A tyrosine, with its broad ring and polar tip, marked one loop of the target, the structural cement protein Gp24 from Negativicutes. Histidines, prolines and acidic residues lay in other loops. The binder set against this protein was a helical minibinder of 68 residues. All structures and binding outcomes described here were computed, not measured.

Target sequence: MAQNKPFTWYADQDAVGYPGLKADTTTDVIDSLAAESGINPGDPVLRGTNADQVKAATAATDGKNVIGVAVHVHREPAESGAAYYEAGYTVPVMTFGDIYVTAGGDVAPGDAVDIAFGDDKVPVYTKSAGTNTVPNMTFLDKGAKGDVVRVRIRH

Starting binder sequence: SSEERRREAYEVLLRRGEERFGKPSEDFYEALEEFLDRYPRFLEYFSDQELFWIFRYFLAAYRARRAQ

In silico complex, binder last:
Amino acid sequence: MAQNKPFTWYADQDAVGYPGLKADTTTDVIDSLAAESGINPGDPVLRGTNADQVKAATAATDGKNVIGVAVHVHREPAESGAAYYEAGYTVPVMTFGDIYVTAGGDVAPGDAVDIAFGDDKVPVYTKSAGTNTVPNMTFLDKGAKGDVVRVRIRH
Amino acid sequence: SSEERRREAYEVLLRRGEERFGKPSEDFYEALEEFLDRYPRFLEYFSDQELFWIFRYFLAAYRARRAQ
């Protein structure tokens, strides 16, 4: 019997998700906005300084200000390699729809969402404790720490 | 072919990922291979340039589980 499956990158048997992959399970809204700071697919994003800008969340306390999640689109990564979407370039941000993210702990369908940052400062999405809850975002899947699961955004 | 692309992509994943992020432990590779056995077409979704970012996500998921 197989034990210890440290990678669980799926929402169902026939599909495999990865952070920032949009899920084709509902209608979505994806805005093309300017990156104020480096942003990677799956990052929770906030509004930036200007109306057409966004920036990556950097702390759990940013959760209440999250407007969406950065979407992975197939393109050449930035030349420096510091971020997938470098400052000054456009980033596709899902503000409404379903998207895959990395769970930071045990989660279940309907749970409200907090953000947290793991050992490599990679953002993870956790069951909300109620203080910095990401507005209009809920988990769609049951998952454990490190699993790639869907969240639903209704911003 | 699809199978040839999958093999090529795996080599790119390992080479570029290790170059950028270092060489992880043997049990990381065991977990990675178990995942790819279950999802043999997973890497076909990515260009060569994307594959080192995918390696990063595998590392993050692996480390998250081991941190418990």
């Amino acid at each position: 019997m197989a034990q210890n499956k440290p990678f669980t990158w799926y929402a169902d048997q026939d599909a495999v998700g990865y952070p920032g992959l949009k899920a084709d399970t509902t209608t979505d809204v994806i805005d093309s906005l300017a990156a104020e700071s480096g942003i990677n697919p799956g990052d929770p994003v906030l509004r930036g300084t200007n109306a057409d800008q966004v920036k990556a969340a950097t702390a759990a306390t940013d959760g209440k200000n999250v407007i969406g999640v950065a979407v992975h689109v197939h393109r050449e990564p930035a030349e420096s390699g510091a971020a997938y979407y470098e400052a000054g370039y456009t980033v596709p941000v899902m503000t409404f729809g379903d998207i895959y993210v990395t769970a930071g702990g045990d989660v279940a369908p309907g749970d409200a969402v907090d953000i947290a940052f793991g050992d490599d400062k990679v953002p993870v999405y956790t069951k909300s404790a109620g203080t910095n809850t990401v507005p209009n975002m809920t988990f769609l899947d049951k998952g454990a720490k490190g699993d790639v699961v869907r969240v639903r955004i209704r911003h | 072919s699809s199978e040839e692309r999958r093999r090529e992509a795996y080599e790119v994943l390992l080479r570029r990922g290790e170059e950028r992020f270092g060489k992880p432990s043997e049990d990381f590779y065991e977990a990675l291979e178990e995942f790819l056995d279950r999802y043999p077409r997973f890497l076909e979704y990515f260009s060569d340039q994307e594959l080192f970012w995918i390696f990063r996500y595998f590392l993050a998921a692996y480390r998250a589980r081991r941190a418990q």

Each variant was made from the best design so far, called the template, and compared with it. Every replacement was in the binder. The first template was the starting design, which could not be placed reliably on the target.

The first variant, Q49K+Y62I+R63Y, altered helix 4 at positions with no established contacts. Modelled in complex with the target, it seemed about the same as a binder, and the template was retained. Binder Lys49 lay against target Glu76 and Pro77, while Ile62 and Tyr63 found no steady partner. A lysine near a glutamate was chemically reasonable, but the combination brought no net predicted gain.

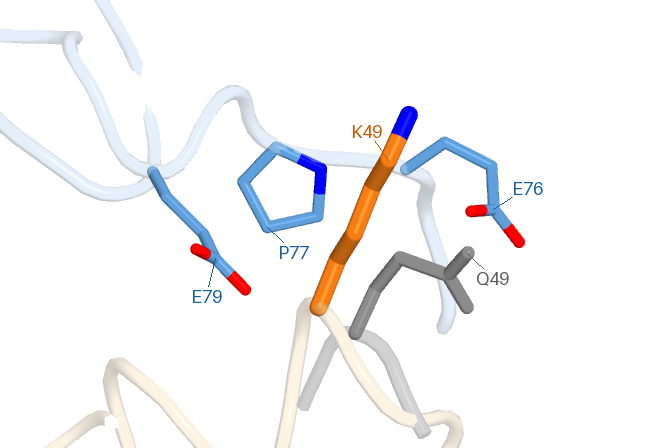
Q49K near target Glu76, Pro77 and Glu79, with the old side chain gray, the new one orange and target residues blue. In every panel, a dashed line is a polar contact in that particular model; some don't hold up in repeat predictions, and the text doesn't count them.

Y39F+F42A+E50R changed a binder loop, helix 3 and helix 4, again with no contacts to start from. These replacements were expected to lower affinity. The variant could not be placed reliably either, so contacts could not distinguish among the lost hydroxyl, the lost ring and the reversed charge.

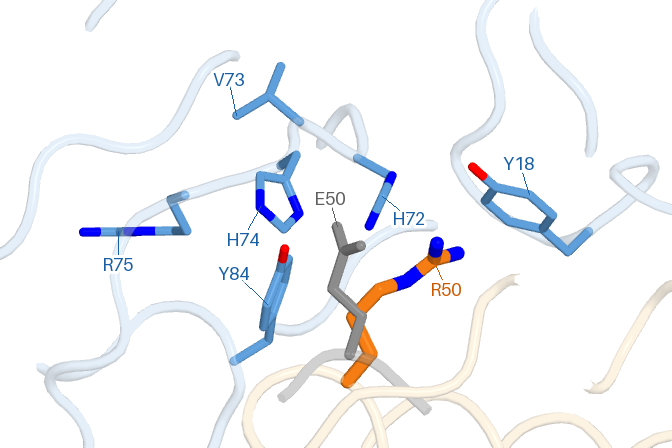
E50R beside target Tyr18, His72, His74 and Tyr84.

The binder was next changed by R38K+F42M+R56E, in helices 2, 3 and 4, where the old residues had no assigned partners. What followed was a predicted impairment of binding. The position of the binder remained uncertain and offered no structural explanation.

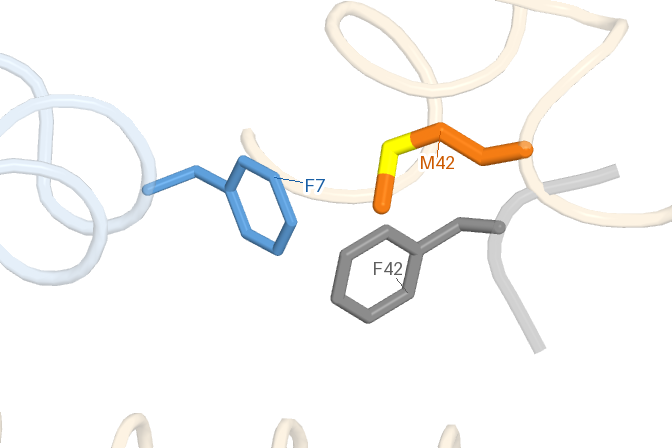
F42M near target Phe7, with the two binders superimposed.

F28L+F35V+R65Y exchanged two rings in helix 2 for smaller aliphatic groups and put a ring into helix 4. None of the old residues had defined contacts. Relative to the template, predicted binding deteriorated. No dependable arrangement emerged, and the cause stayed unresolved.

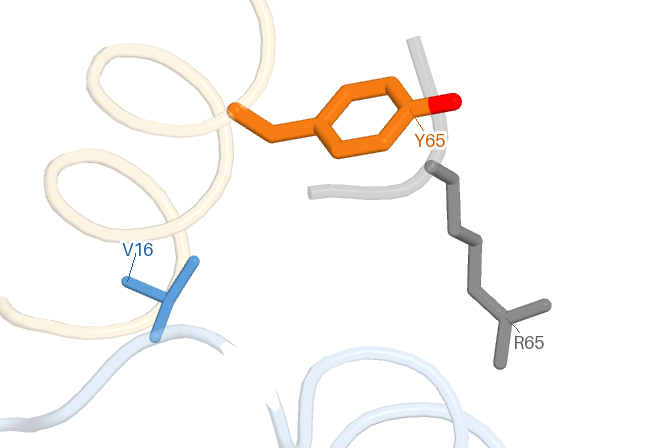
R65Y near target Val16, with the two binders superimposed.

Y45E+Q49G+I54L altered one position in helix 3 and two in helix 4, likewise without known partners. Once these replacements were in place, the binder was predicted to bind more tightly, and this variant became the template. It now occupied a defined position, with binder Leu54 against target Tyr18 and His72. Binder Glu45 only grazed target His74, as Gly49 did target Pro77. Leucine branches farther from the backbone than isoleucine and may have fitted the rings better, although its contribution was not separated from the others.

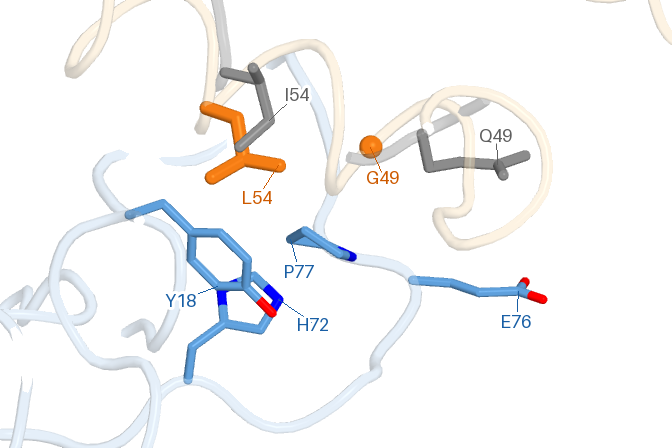
Q49G and I54L with target Tyr18, His72, Glu76 and Pro77.

L13K replaced a leucine in helix 1 that had just brushed target Glu79. Carrying it, the binder was predicted to be far weaker than the template, and it lost its defined position. So slight a contact did not explain so large an effect. The leucine may have supported the packing of the binder's own helices, a job poorly suited to a charged side chain.

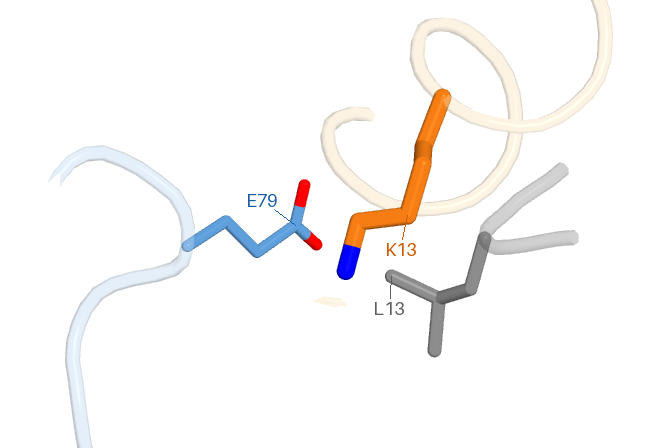
L13K superimposed near target Glu79.

R16H+F35N+A67Q involved helices 1, 2 and 4. Binder Arg16 had formed a salt bridge with target Glu79, Phe35 had rested on target Val16, and Ala67 had grazed target Lys145. In the modelled complex the variant seemed a weaker binder, with no reliable placement. Histidine, short and usually neutral, was an unlikely substitute in a salt bridge, and asparagine offered valine little nonpolar surface. Either could have contributed.

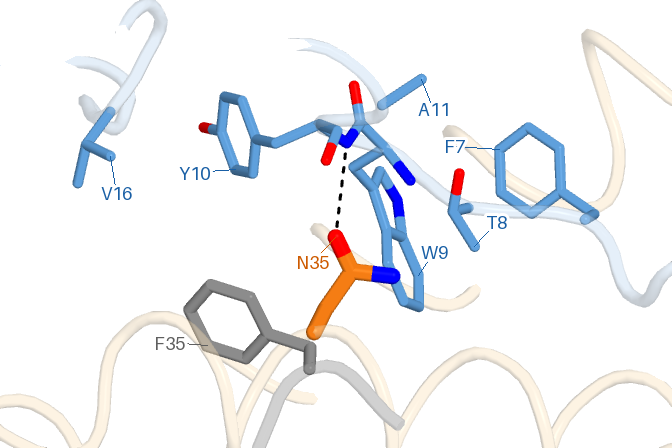
F35N near target Trp9, Tyr10 and Val16.

E50D+Y62S+R65V shortened three side chains in helix 4. Binder Glu50 had hydrogen-bonded to target His72, His74 and Tyr84. Binder Arg65 had lain on target Gly146 and paired with Asp147, whereas binder Tyr62 had no steady contact. The combination was expected to lower affinity greatly, and the complex became uncertain. Loss of polar contacts at either end of the helix was a plausible cause.

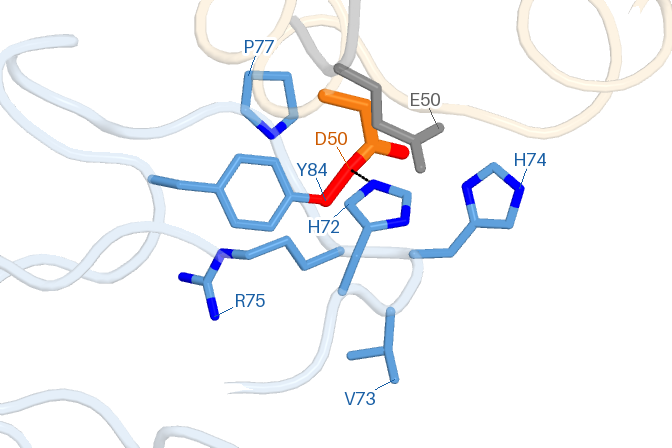
E50D among target His72, His74, Arg75 and Tyr84.

The binder was then changed by L32Q, at a helix 2 position with no steady target contact. The predicted result was enhanced binding, and the variant became the template. Binder Gln32 lay against target Trp9, while binder Tyr62 and Arg65 both gained contact with target Phe7. The flat amide of glutamine may have suited the tryptophan ring, although the benefit could also have come from the adjustments elsewhere.

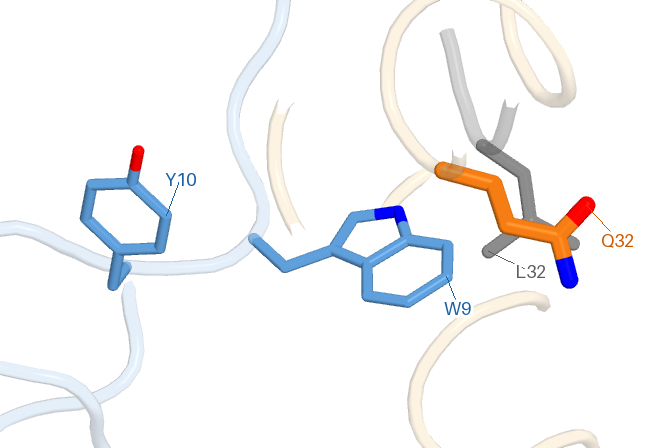
L32Q beside target Trp9 and Tyr10.

R56L replaced a helix 4 arginine that had hydrogen-bonded to the backbone of target Asp120 and leaned on Val122. Against the template, computed binding deteriorated sharply, and the binder could no longer be positioned with confidence. Leucine could in principle have packed against valine, but its side chain had no hydrogen-bond donor. The reach and positive tip of arginine therefore seemed to matter more than nonpolar bulk.

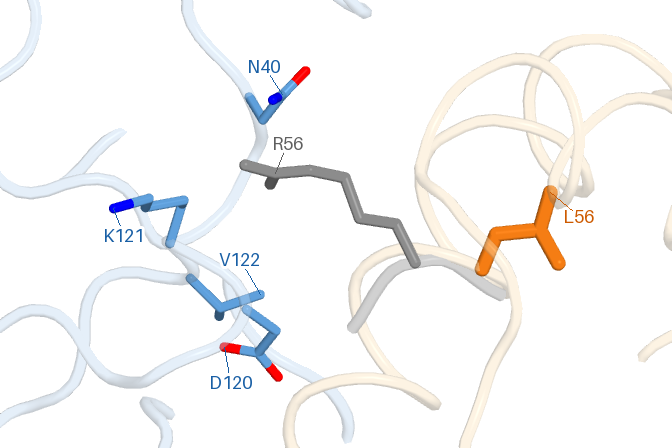
R56L near target Asn40, Asp120 and Val122.

F21H+F35I+R38Y affected helices 1 and 2. Binder Phe21 had brushed target Asp120, and Phe35 had packed against target Trp9, Tyr10 and Val16. Binder Arg38 had lain along target Tyr10 and hydrogen-bonded to it. With these replacements made, the binder was predicted to bind far more loosely and had no settled position. Every smaller substitute for Phe35 had appeared in a variant ranked lower, but always with other replacements, so the value of its ring remained an inference.

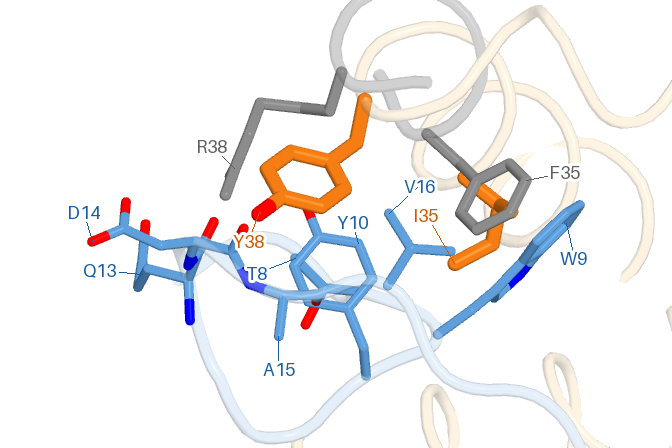
R38Y and F35I superimposed near target Trp9, Tyr10 and Val16.

F42Q replaced a helix 3 phenylalanine that had made no steady contact with the target. Carrying it, the binder was predicted to be far stronger, and it became the template. Binder Gln42 packed against target Tyr18, and the whole binder shifted. Its Arg20 gave up a hydrogen bond to the backbone of target Glu79 and formed a salt bridge with Asp120, against which binder Phe21 also settled. Binder Tyr39 gained a hydrogen bond to the backbone of target Gly17, while binder Phe28 and Ala31 left target Trp9 and Phe7, respectively. The gain probably reflected this reseating as a whole. Alanine and methionine had been tried here only in combinations that fared worse, so it was unclear whether the amide or simple removal of the ring was responsible.

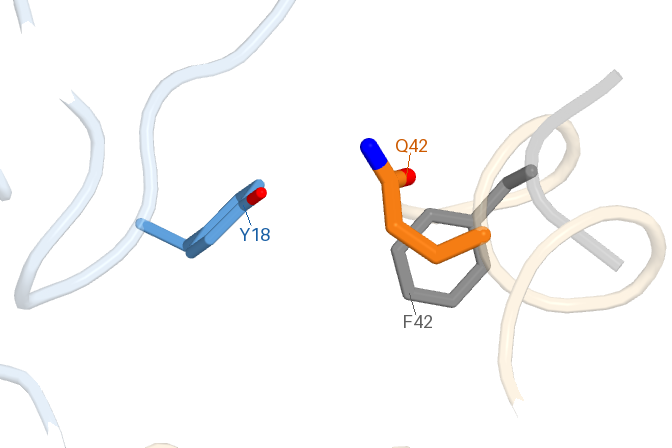
F42Q beside target Tyr18.

E50D, now made alone, shortened the helix 4 glutamate that hydrogen-bonded to target His72, His74 and Tyr84. Modelled with the target, the variant seemed a far weaker binder and lacked a reliable placement. Aspartate kept the charge and lost only one methylene group. The target's cluster of polar rings thus appeared to require a carboxylate held at a particular distance from the helix.

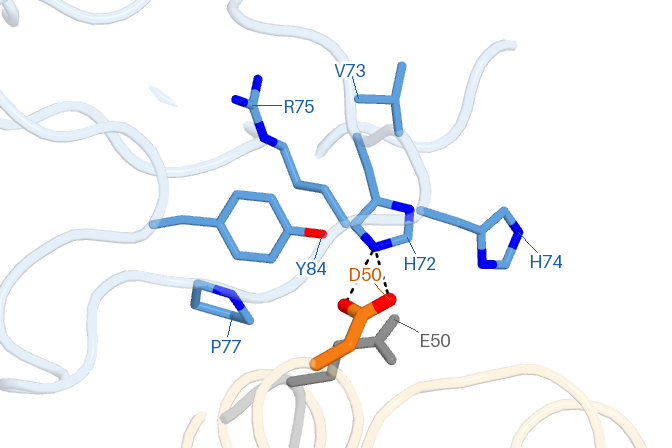
E50D with target His72, His74, Pro77 and Tyr84.

R20N+R38P+A64I spanned helices 1, 2 and 4. Binder Arg20 had paired with target Asp120, Arg38 had rested on target Val16, and Ala64 on target Lys145. The replacements were expected to lower affinity greatly. Binder Ile64 still met target Lys145, but Asn20 only skimmed target Glu79 and Gly81, and Pro38 hardly reached target Tyr10. The binder shifted, bringing its Leu54 and Phe58 onto target Trp9, while its Phe21 left target Asp120 and its Tyr39 left target Val16 and Gly17. The lost salt bridge, or a helix distorted by proline, may have driven the movement.

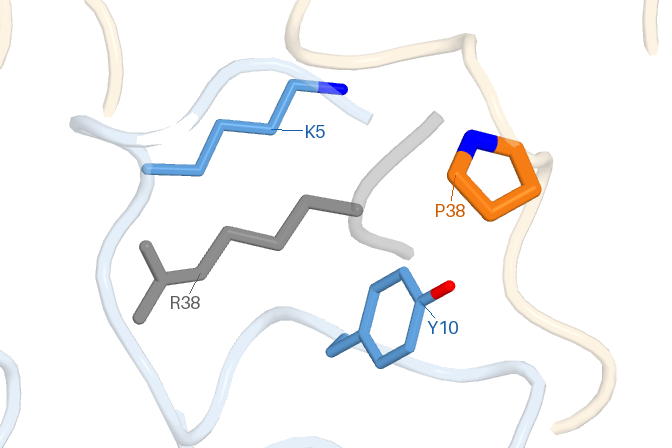
R38P near target Lys5 and Tyr10, with the two binders superimposed.

The binder was next changed by R41V, at a helix 3 arginine without a steady target partner. Severe impairment of predicted binding followed, along with loss of a defined position. Direct contacts did not account for this. Valine, branched close to the backbone, may have destabilized the helix, or the arginine's charge may have mattered indirectly.

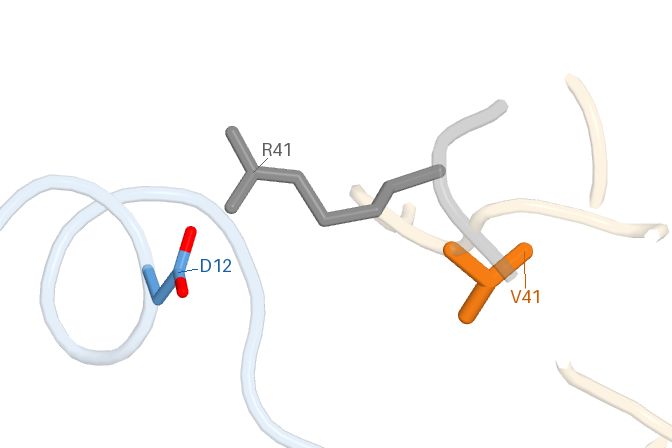
R41V superimposed near target Asp12.

F46I+L54G+A60K altered a binder loop and helix 4. Phe46 had packed against target Tyr18, His72 and His74, Leu54 against target Tyr18, and Ala60 against target Asp119 and Val122. Relative to the template, predicted binding deteriorated greatly, and no dependable complex remained. The first two replacements probably stripped nonpolar cover from target Tyr18, glycine may also have loosened the helix, and lysine may have crowded a close approach. Their shares could not be separated.

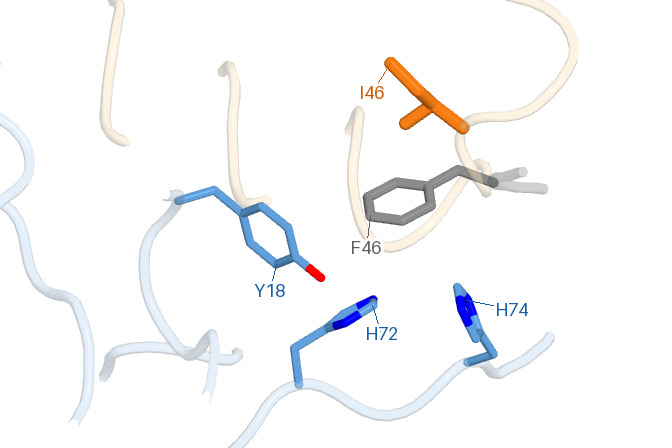
F46I superimposed beside target Tyr18, His72 and His74.

R41Y put an aromatic ring at the helix 3 position where arginine had no steady contact. Once it was in place, the binder was predicted to bind far more loosely. Binder Tyr41 only grazed target Gln13. Binder Ser47 gained a hydrogen bond to target Glu76, but binder Trp53 left target Tyr18, Pro41 and His72 for Pro77 and Ala82. That displacement was a likely source of the loss. Because tyrosine and valine both fared poorly, branching alone could not explain this position, and arginine seemed to support the interface indirectly.

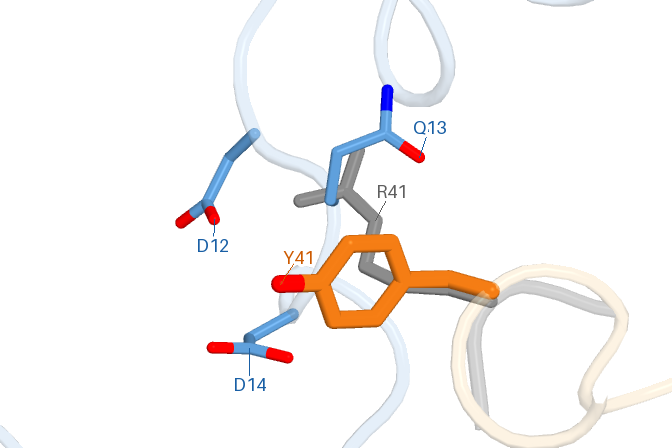
R41Y near target Asp12, Gln13 and Asp14.

R38H replaced the helix 2 arginine that rested on target Val16. Carrying it, the binder was probably no different in predicted strength, and the template was kept. Binder His38 preserved the contact with target Val16, which suggested that this packing needed neither the full length of arginine nor its permanent charge.

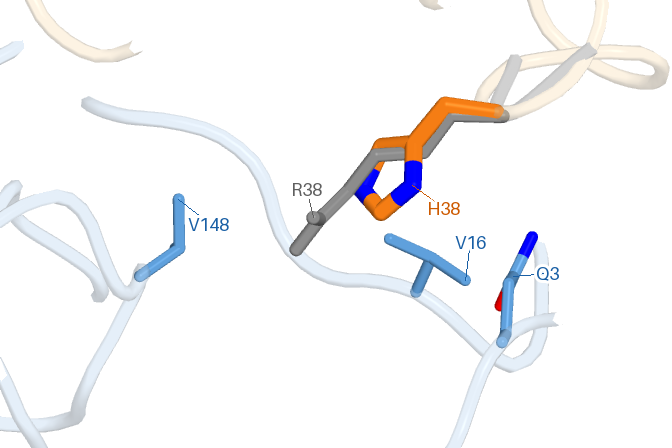
R38H with target Gln3, Val16 and Val148.

Y39H+R41Y+A64H changed a binder loop, helix 3 and helix 4. Tyr39 had packed against target Val16 and Tyr18 and hydrogen-bonded to the backbone of Gly17. Binder Ala64 had touched target Lys145, and binder Arg41 had no steady partner. The modelled variant seemed a far weaker binder and could not be placed reliably. R41Y alone had already produced a large predicted loss, so neither histidine could be blamed with certainty, although the shorter ring at position 39 might have missed the backbone bond.

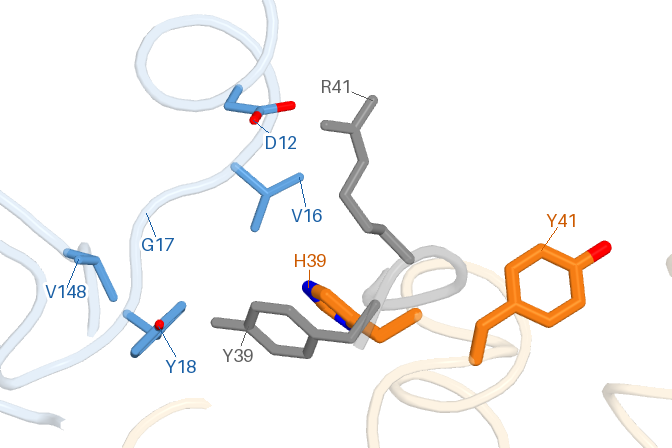
Y39H and R41Y superimposed near target Asp12, Val16, Gly17 and Tyr18.

The best design overall was the starting binder with L32Q+F42Q+Y45E+Q49G+I54L. Its predicted binding ranked far above that of the start, and its interface was modelled with confidence.

Final binder sequence: SSEERRREAYEVLLRRGEERFGKPSEDFYEAQEEFLDRYPRQLEEFSDGELFWLFRYFLAAYRARRAQ

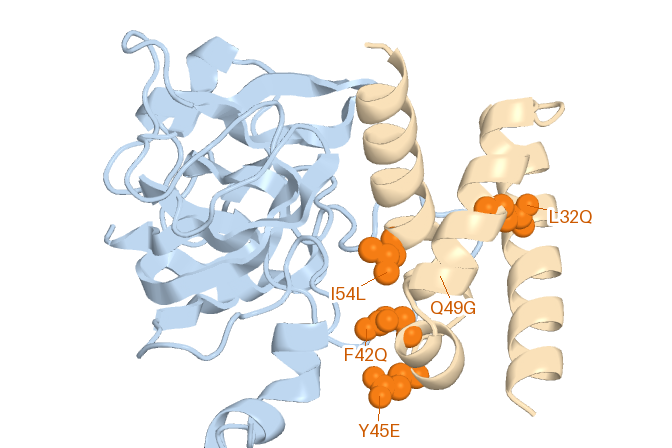
The whole final complex, with the target pale blue, the binder pale orange and side chains that differ from the start as orange spheres.

Taken together, the predictions favored a binder that surrounded target Tyr18 with uncharged side chains: aromatic Tyr39, Phe46 and Trp53, aliphatic Leu54 and polar Gln42. Of these, only Gln42 was tested alone, and it gave a large predicted gain. Glutamine was also favored at binder position 32, although its contact with target Trp9 was absent from the final interface.

Helix 4 carried much of that interface. The predictions favored the full reach of glutamate at binder position 50, facing target His72, His74 and Tyr84, and arginine at position 56. In the final model, binder Arg56 and Arg20 paired with target Asp120, and binder Arg63 with target Asp119. Binder Tyr57, which was never varied, packed against target Pro19, Val122 and Pro123 and hydrogen-bonded to Asn40 and Asp43. Alanines at binder positions 60, 61 and 64 lay close against the target, where small side chains were plausibly an advantage.

The predictions disfavored shortening binder Glu50, replacing Arg56 with a nonpolar leucine, putting lysine in place of Leu13, and exchanging Arg41 for valine or tyrosine. The last two positions scarcely met the target, so a lack of contacts was not enough to mark a residue as free to change.